Engineer: The target is a response regulator from Chloroflexota: MAKILLVEDDALIRDLIAYRLQNHHFDVVAASDGKEGVLLAKSENPDLILMDMRMPIMDGWEATEQIKTWPPTATIPIIALTAQSAAIVGQREMSVSYDGYAQKPVEFKRLLTQIESLIQQRIVA

The starting design is an 84-residue minibinder: SDDLADYDVNVIIQGESGTTISAPVDTFSADVDGVEVSFTAGGISYSNPEVEIYDDDDDEIVLLVFASDDDGNTYRMALVLKKN

Predicted complex (target, then binder):
Amino acid sequence: MAKILLVEDDALIRDLIAYRLQNHHFDVVAASDGKEGVLLAKSENPDLILMDMRMPIMDGWEATEQIKTWPPTATIPIIALTAQSAAIVGQREMSVSYDGYAQKPVEFKRLLTQIESLIQQRIVA
Amino acid sequence: SDDLADYDVNVIIQGESGTTISAPVDTFSADVDGVEVSFTAGGISYSNPEVEIYDDDDDEIVLLVFASDDDGNTYRMALVLKKN
């Protein structure tokens, strides 16, 4: 059972996405901000991370940079969850990049396809 | 109105403290446009909702709902309708 770390500060949306993922046979660990997301990425070693971009305390860009630049977690695929377009998300200068994007409101079937594809790519690598 | 017999329905309810609860929906009724949604969960009736379709695909429909119970308390919720 693949483990997904979900980093989302809206409690209802976080529990909704977790509920739907669990119904599709994923093990889900949830974080309410980017700092907790980084800590859980290290301690839980998830197979994939869903990262909300705008959060209090530590935003998704900062959290992604920390995860992707630390070798034990650097290979974990990250899908950005954002209300903004993919072009706006990609404009922030970072040393690393996301592996996928999902615009809110989330089209779950499409998100699920991305999750499965990225997890499979990591296993083969 | 869609017939609930084709769907398993669950609700995730965000309370006033910001915590959430999940429960199966006992009854559910919606008109064609989703404007009038009513349901019961955990023995509580909810009515007069503001409803938004959050996601709609072949297998699942998700509604974001802001509704009141009989005592006038208001809640933010997600209804998940999974086609059986």

Where do they meet?

Analyst: The binder lays its beta strands against a largely helical patch of the target, with Leu12, Leu16 and Tyr19 offering hydrophobic surface and Asp10, Asp15, Arg20 and Lys109 offering charges. All structures and outcomes here come from a prediction model rather than measurement, and real binding may differ.

Engineer: Each mutant is compared with the parent, the best design so far. What does N10H+A78V do?

Analyst: It ranks higher and becomes the parent. Binder His10 stays against target Tyr19 but gives up the asparagine's hydrogen bond. On strand 7, Val78 meets target Leu12 and Leu16 as alanine does, plausibly filling the space better, while binder Leu64 loses target Ile13. Neither edit can be credited alone.

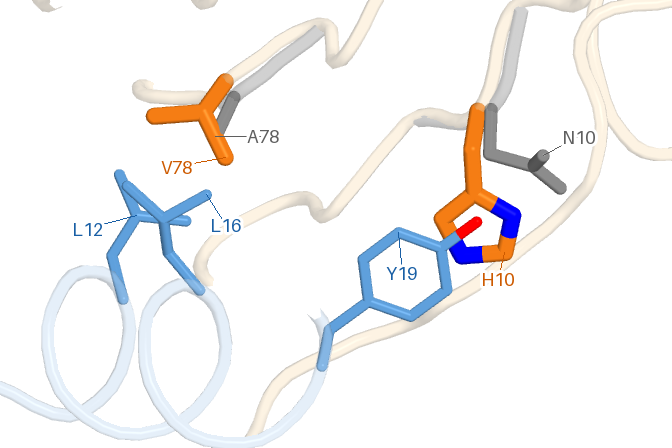
A78V and N10H near target Leu12, Leu16 and Tyr19, with old side chains gray, new ones orange and target residues blue. Throughout, dashed lines are the polar contacts of just the one model drawn; the description keeps to bonds found in a majority of the models.

Engineer: And T20A+D57Y?

Analyst: That is predicted to diminish binding. Binder Ala20 cannot make threonine's hydrogen bond to target Asp15. Tyr57 reaches target Phe108, Lys109 and Leu112, but forfeits the parent's salt bridge to target Arg20, and binder Asp58 loses its bridge to Lys109. The added packing apparently cannot repay the polar losses.

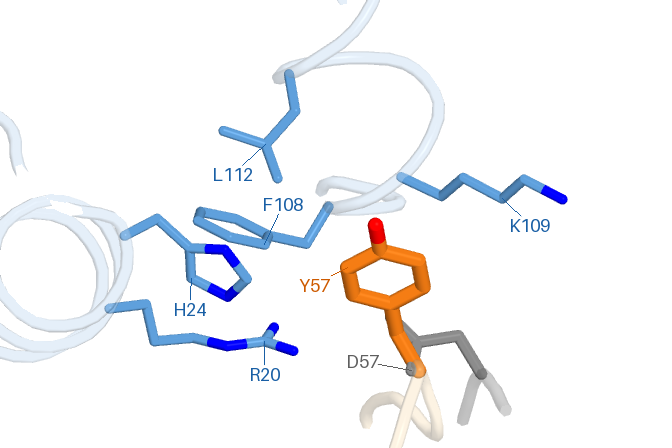
D57Y with target Arg20, Phe108, Lys109 and Leu112.

Engineer: What about I13S+Q14S, on strand 1?

Analyst: The mutant ranks far lower. Binder Ser14 still meets target Leu12, position 13 only grazes it either way, and binder Thr20 slips off target Ala11. Those shifts hardly explain the drop. Replacing a strand-favoring isoleucine with serine might weaken the binder's fold.

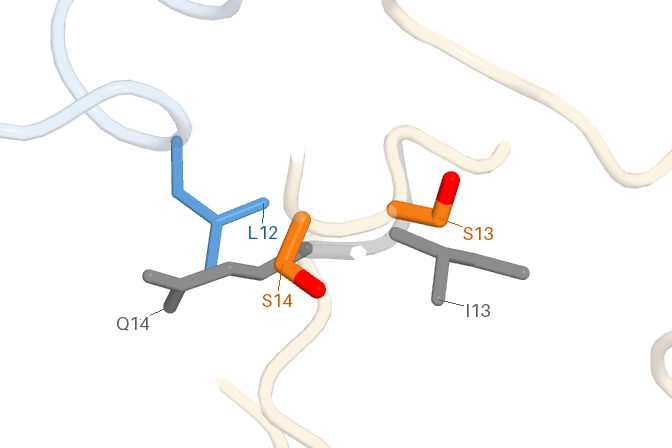
Q14S and I13S beside target Leu12.

Engineer: How does D55R+R76K fare?

Analyst: It is predicted to be very damaging. Binder Asp55, on strand 5, pairs with target Arg20 and hydrogen-bonds to the backbone of target Phe108; arginine does neither. Binder Asp56 picks up both partners, but Asp57 loses its bridge and Tyr54 leaves target Ile13 and Leu16. Since Lys76 retains arginine's contacts with target Asp10 and Leu12, the charge reversal is the likelier cause.

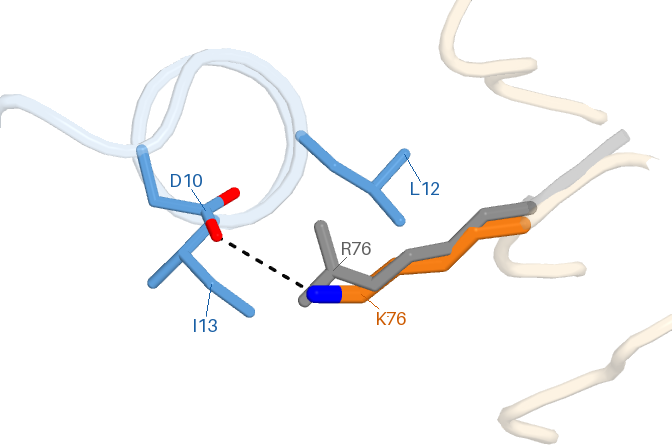
R76K with target Asp10, Leu12 and Ile13.

Engineer: What happens on strand 7 with M77E+V80I?

Analyst: This ranks far below the parent. Binder Ile80 keeps target Tyr19 and adds Leu16, while the bridge to target Lys109 passes from binder Asp58 to Asp59. None of that looks costly. Position 77 scarcely reaches the target, so glutamate may be putting a charge into the binder's core.

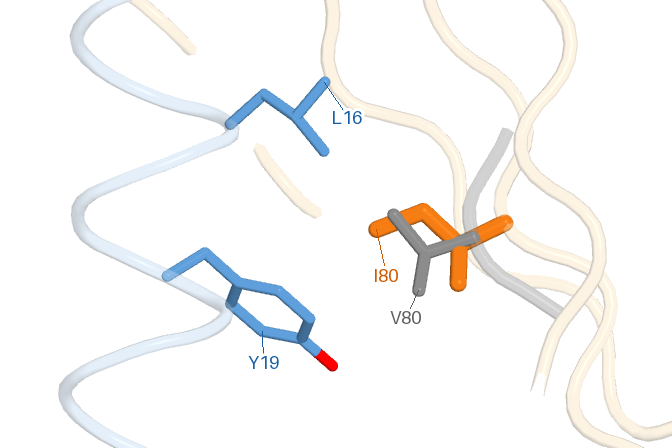
V80I next to target Leu16 and Tyr19.

Engineer: And G18D+I61R?

Analyst: The pair is predicted to be tolerated, ranking about level, so the parent stays. Asp18, in a binder loop, forms a salt bridge with target Arg14, and binder Asp59 gains one with target Lys109. Position 61 makes no lasting contact either way. Exposed charge pairs may add little because water competes for them.

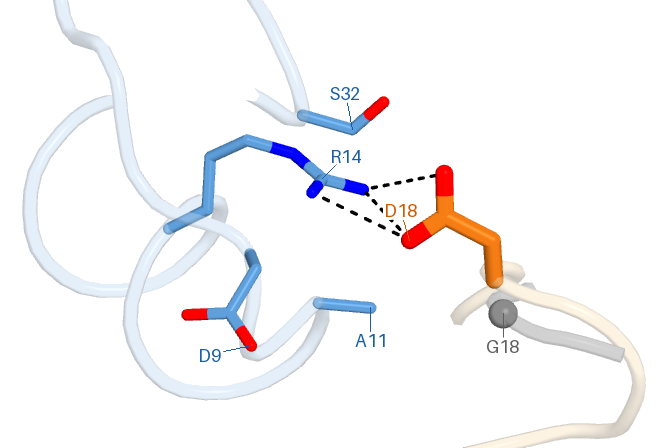
G18D with target Asp9, Ala11, Arg14 and Ser32.

Engineer: What comes of L64K+V78L?

Analyst: Binding is predicted to diminish sharply. Binder Leu64 just brushes target Leu12, and lysine loses even that. Leu78 keeps target Leu12 and Leu16, but binder Ile12 comes away from target Tyr19. A charge beside the hydrophobic patch could be responsible, as could excess bulk at 78.

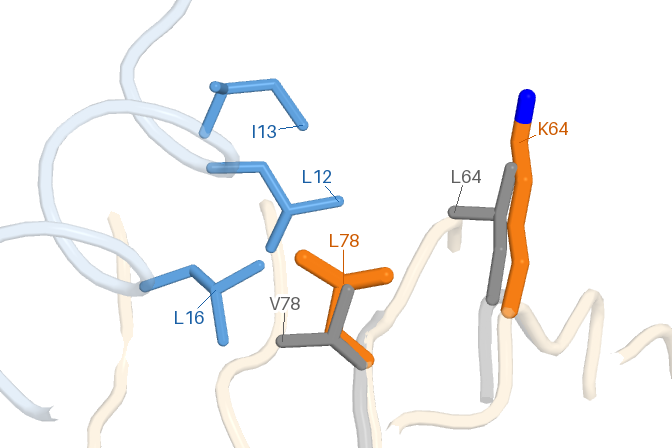
V78L and L64K near target Leu12, Ile13 and Leu16.

Engineer: How about I12V+V80P?

Analyst: It ranks far lower, and the model cannot place the binder reliably. In the parent, binder Ile12 spans target Leu12, Asp15, Leu16 and Tyr19, with Val80 also against Tyr19. Valine shortens that central side chain, and proline lacks the backbone NH used in strand pairing. Either could undermine the interface.

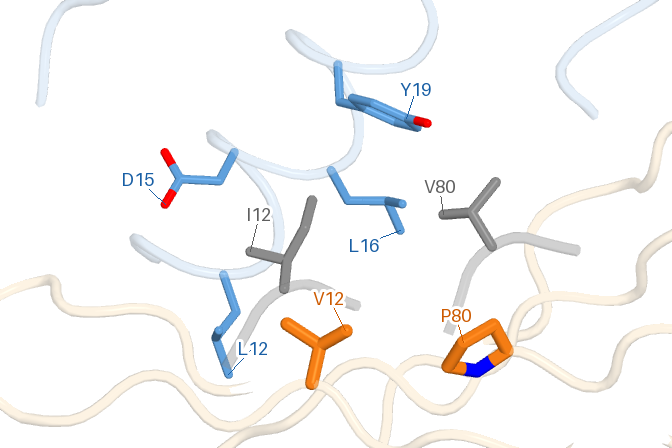
I12V and V80P with target Leu12, Asp15, Leu16 and Tyr19.

Engineer: And D55E+V62A?

Analyst: Together they are predicted to be highly damaging. Binder Glu55 keeps the charge yet holds neither target Arg20 nor the Phe108 backbone, suggesting that length matters here. Ala62, on strand 6, retains target Leu16 but no longer reaches Arg20. Both edits remove contacts, so their shares are unclear.

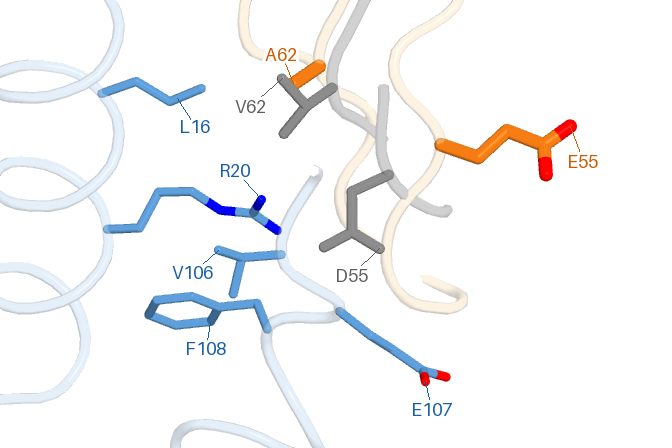
D55E and V62A near target Leu16, Arg20 and Phe108.

Engineer: What does A41V+P49I do?

Analyst: It ranks above the parent, and both edits are carried forward. Neither position engages the target consistently, before or after, so contacts don't explain the gain. They lie on binder strands 4 and 5, where beta-branched residues may support the sheet better than alanine and proline.

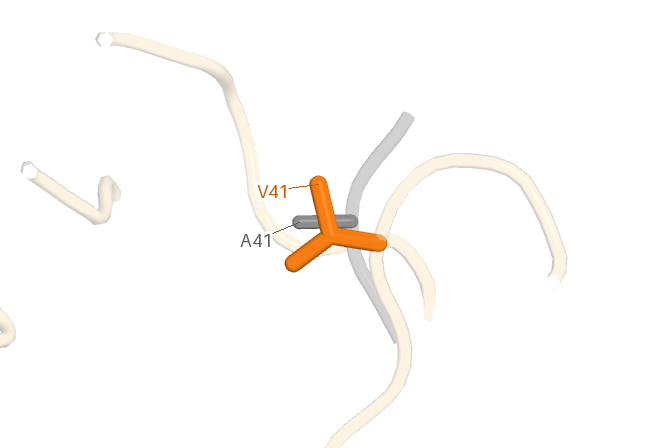
A41V, with no target residue close enough to draw.

Engineer: What about T20Y alone?

Analyst: That mutant ranks lower. Binder Thr20, on strand 2, rests against target Ala11 and Asp15 and hydrogen-bonds to the latter, whereas tyrosine only skims Asp15. Like alanine earlier, it loses the hydrogen bond, so a short hydroxyl-bearing side chain seems to suit this spot.

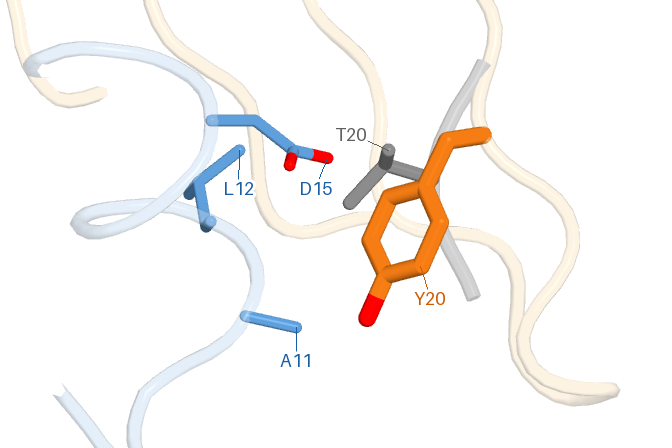
T20Y beside target Ala11, Leu12 and Asp15.

Engineer: And Y54I?

Analyst: It is predicted to boost binding, giving a new parent. Binder Tyr54 touches target Ile13, Leu16 and Pro105; isoleucine keeps only Pro105, while binder Asp59 settles against target Lys109. The contacts alone don't account for this. A compact, strand-favoring residue may let the neighboring acidic stretch sit better.

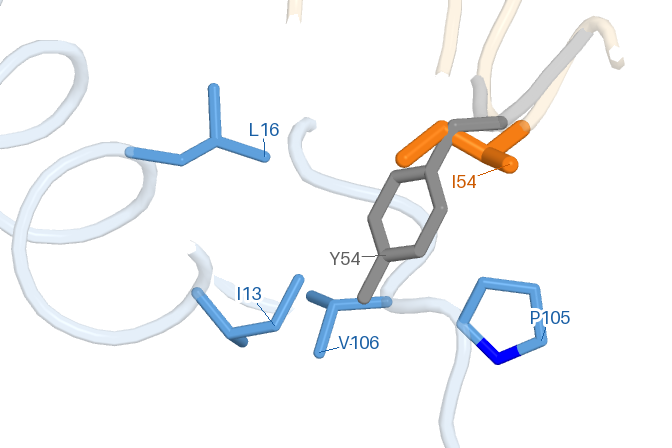
Y54I with target Ile13, Leu16, Pro105 and Val106.

Engineer: How does L64W+M77W turn out?

Analyst: It ranks much lower, with no dependable placement on the target. Binder Leu64 and Met77 only graze target Leu12 in the parent, so there is little direct contact to lose. The bulky tryptophans may crowd the interface or the binder's own interior.

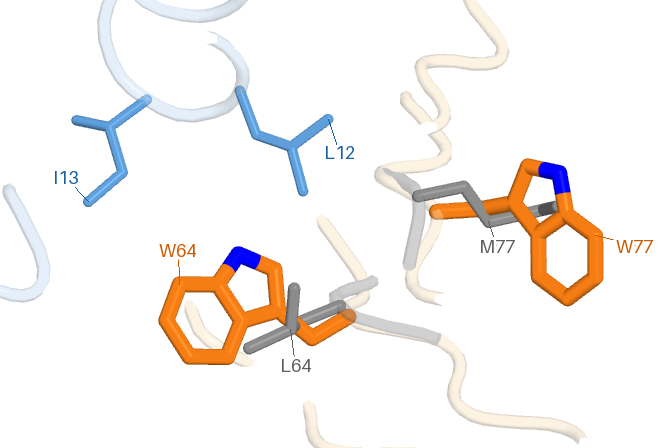
L64W and M77W near target Leu12 and Ile13.

Engineer: What about I12V+D55S?

Analyst: This is predicted to be severely damaging, and the binder's position becomes uncertain. Serine removes the charge that pairs with target Arg20, while valine trims the side chain lying across target Leu12, Leu16 and Tyr19. Both mutants carrying I12V lose a clear placement, but each has another suspect edit.

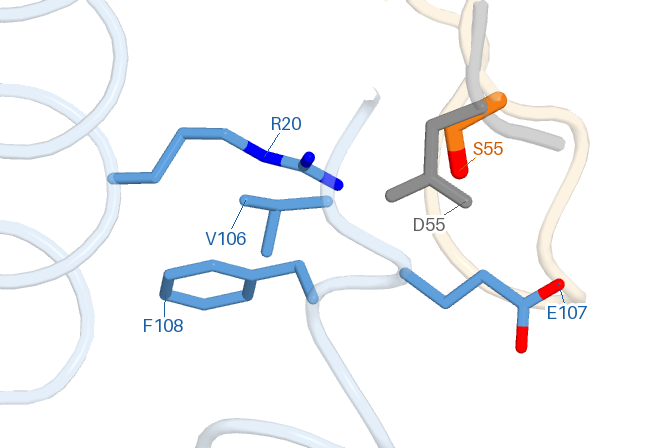
D55S, overlaid on the parent's pose, with target Arg20, Val106, Glu107 and Phe108.

Engineer: And Q14V+G18N?

Analyst: The ranking falls far below the parent's. Binder Val14 still touches target Leu12, Asn18 merely brushes target Ala11, and binder Val62 loses target Arg20. These small shifts leave the drop unexplained. Aspartate at 18 appears in a tolerated mutant, whereas both mutants replacing Gln14 fare badly, which hints that the glutamine matters.

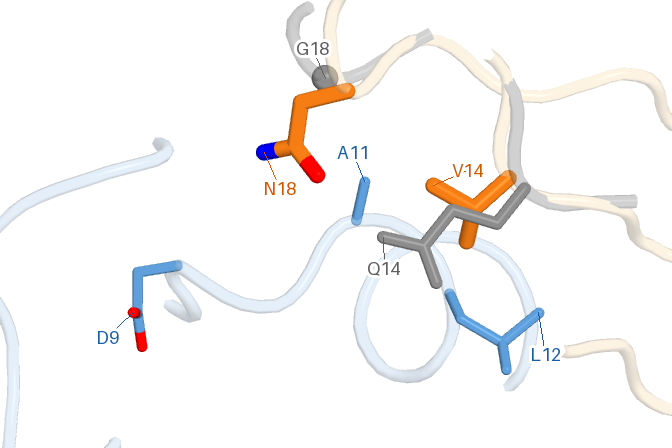
Q14V and G18N with target Asp9, Ala11 and Leu12.

Engineer: What does R76F do by itself?

Analyst: It is predicted to diminish binding greatly. Binder Arg76 forms a salt bridge with target Asp10 and lies along target Leu12. Phenylalanine cannot make the bridge and hardly reaches Leu12. Binder Ile54 and Asp59 also lose their packing against target Pro105 and Lys109, suggesting that the arginine helps seat the whole sheet.

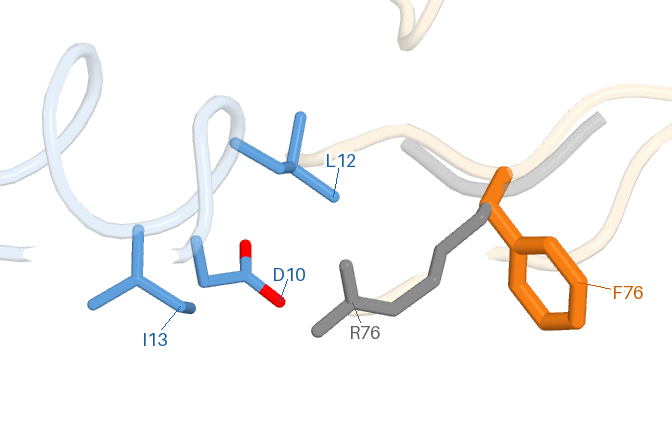
R76F beside target Asp10, Leu12 and Ile13.

Engineer: And D55F+D57R?

Analyst: The mutant ranks far lower, and the model finds no trustworthy arrangement. In the parent both binder aspartates pair with target Arg20, and Asp57 also touches target Lys109. The edits remove those negative charges and add a positive one, which this basic patch probably repels.

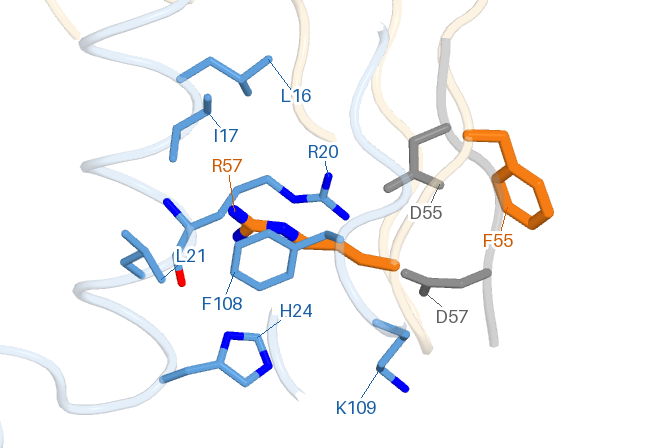
D55F and D57R, overlaid on the parent's pose, near target Arg20, Phe108 and Lys109.

Engineer: Which design is best overall?

Analyst: The one carrying N10H+A41V+P49I+Y54I+A78V, which ranks far higher than the start and has a confidently predicted interface: SDDLADYDVHVIIQGESGTTISAPVDTFSADVDGVEVSFTVGGISYSNIEVEIIDDDDDEIVLLVFASDDDGNTYRMVLVLKKN

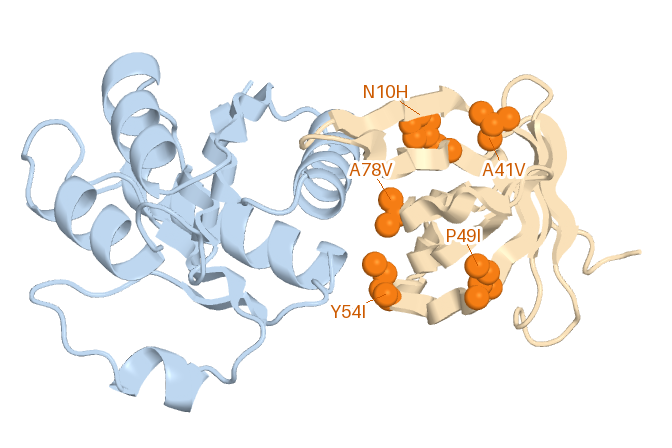
The final complex, with the target pale blue, the binder pale orange and side chains that differ from the start as orange spheres.

Engineer: So what does this target want from a binder?

Analyst: The predictions favor a moderately sized hydrophobic face over target Leu12, Leu16 and Tyr19, supplied by binder Ile12, Val62, Val78 and Val80 and flanked by His10 and Gln14. Against target Pro105, they prefer isoleucine to tyrosine at binder position 54.

Around that face, they favor matched polar partners: a positive side chain at binder 76 for target Asp10, threonine at binder 20 for target Asp15, and acidic residues at binder 55, 57, 59 and 60 for target Arg20 and Lys109. Aspartate looks best suited to 55, where it also reaches the target's Phe108 backbone, although every replacement there comes with another edit. Away from the interface, the predictions favor binder Val41 and Ile49 as a pair.

They disfavor aromatic replacements at binder 20 and 76. With less certainty, because the edits are paired, they also argue against stripping charge from the acidic stretch, shrinking Ile12 or Val62, replacing Gln14, putting proline at 80, and placing charges or tryptophans at 64 and 77.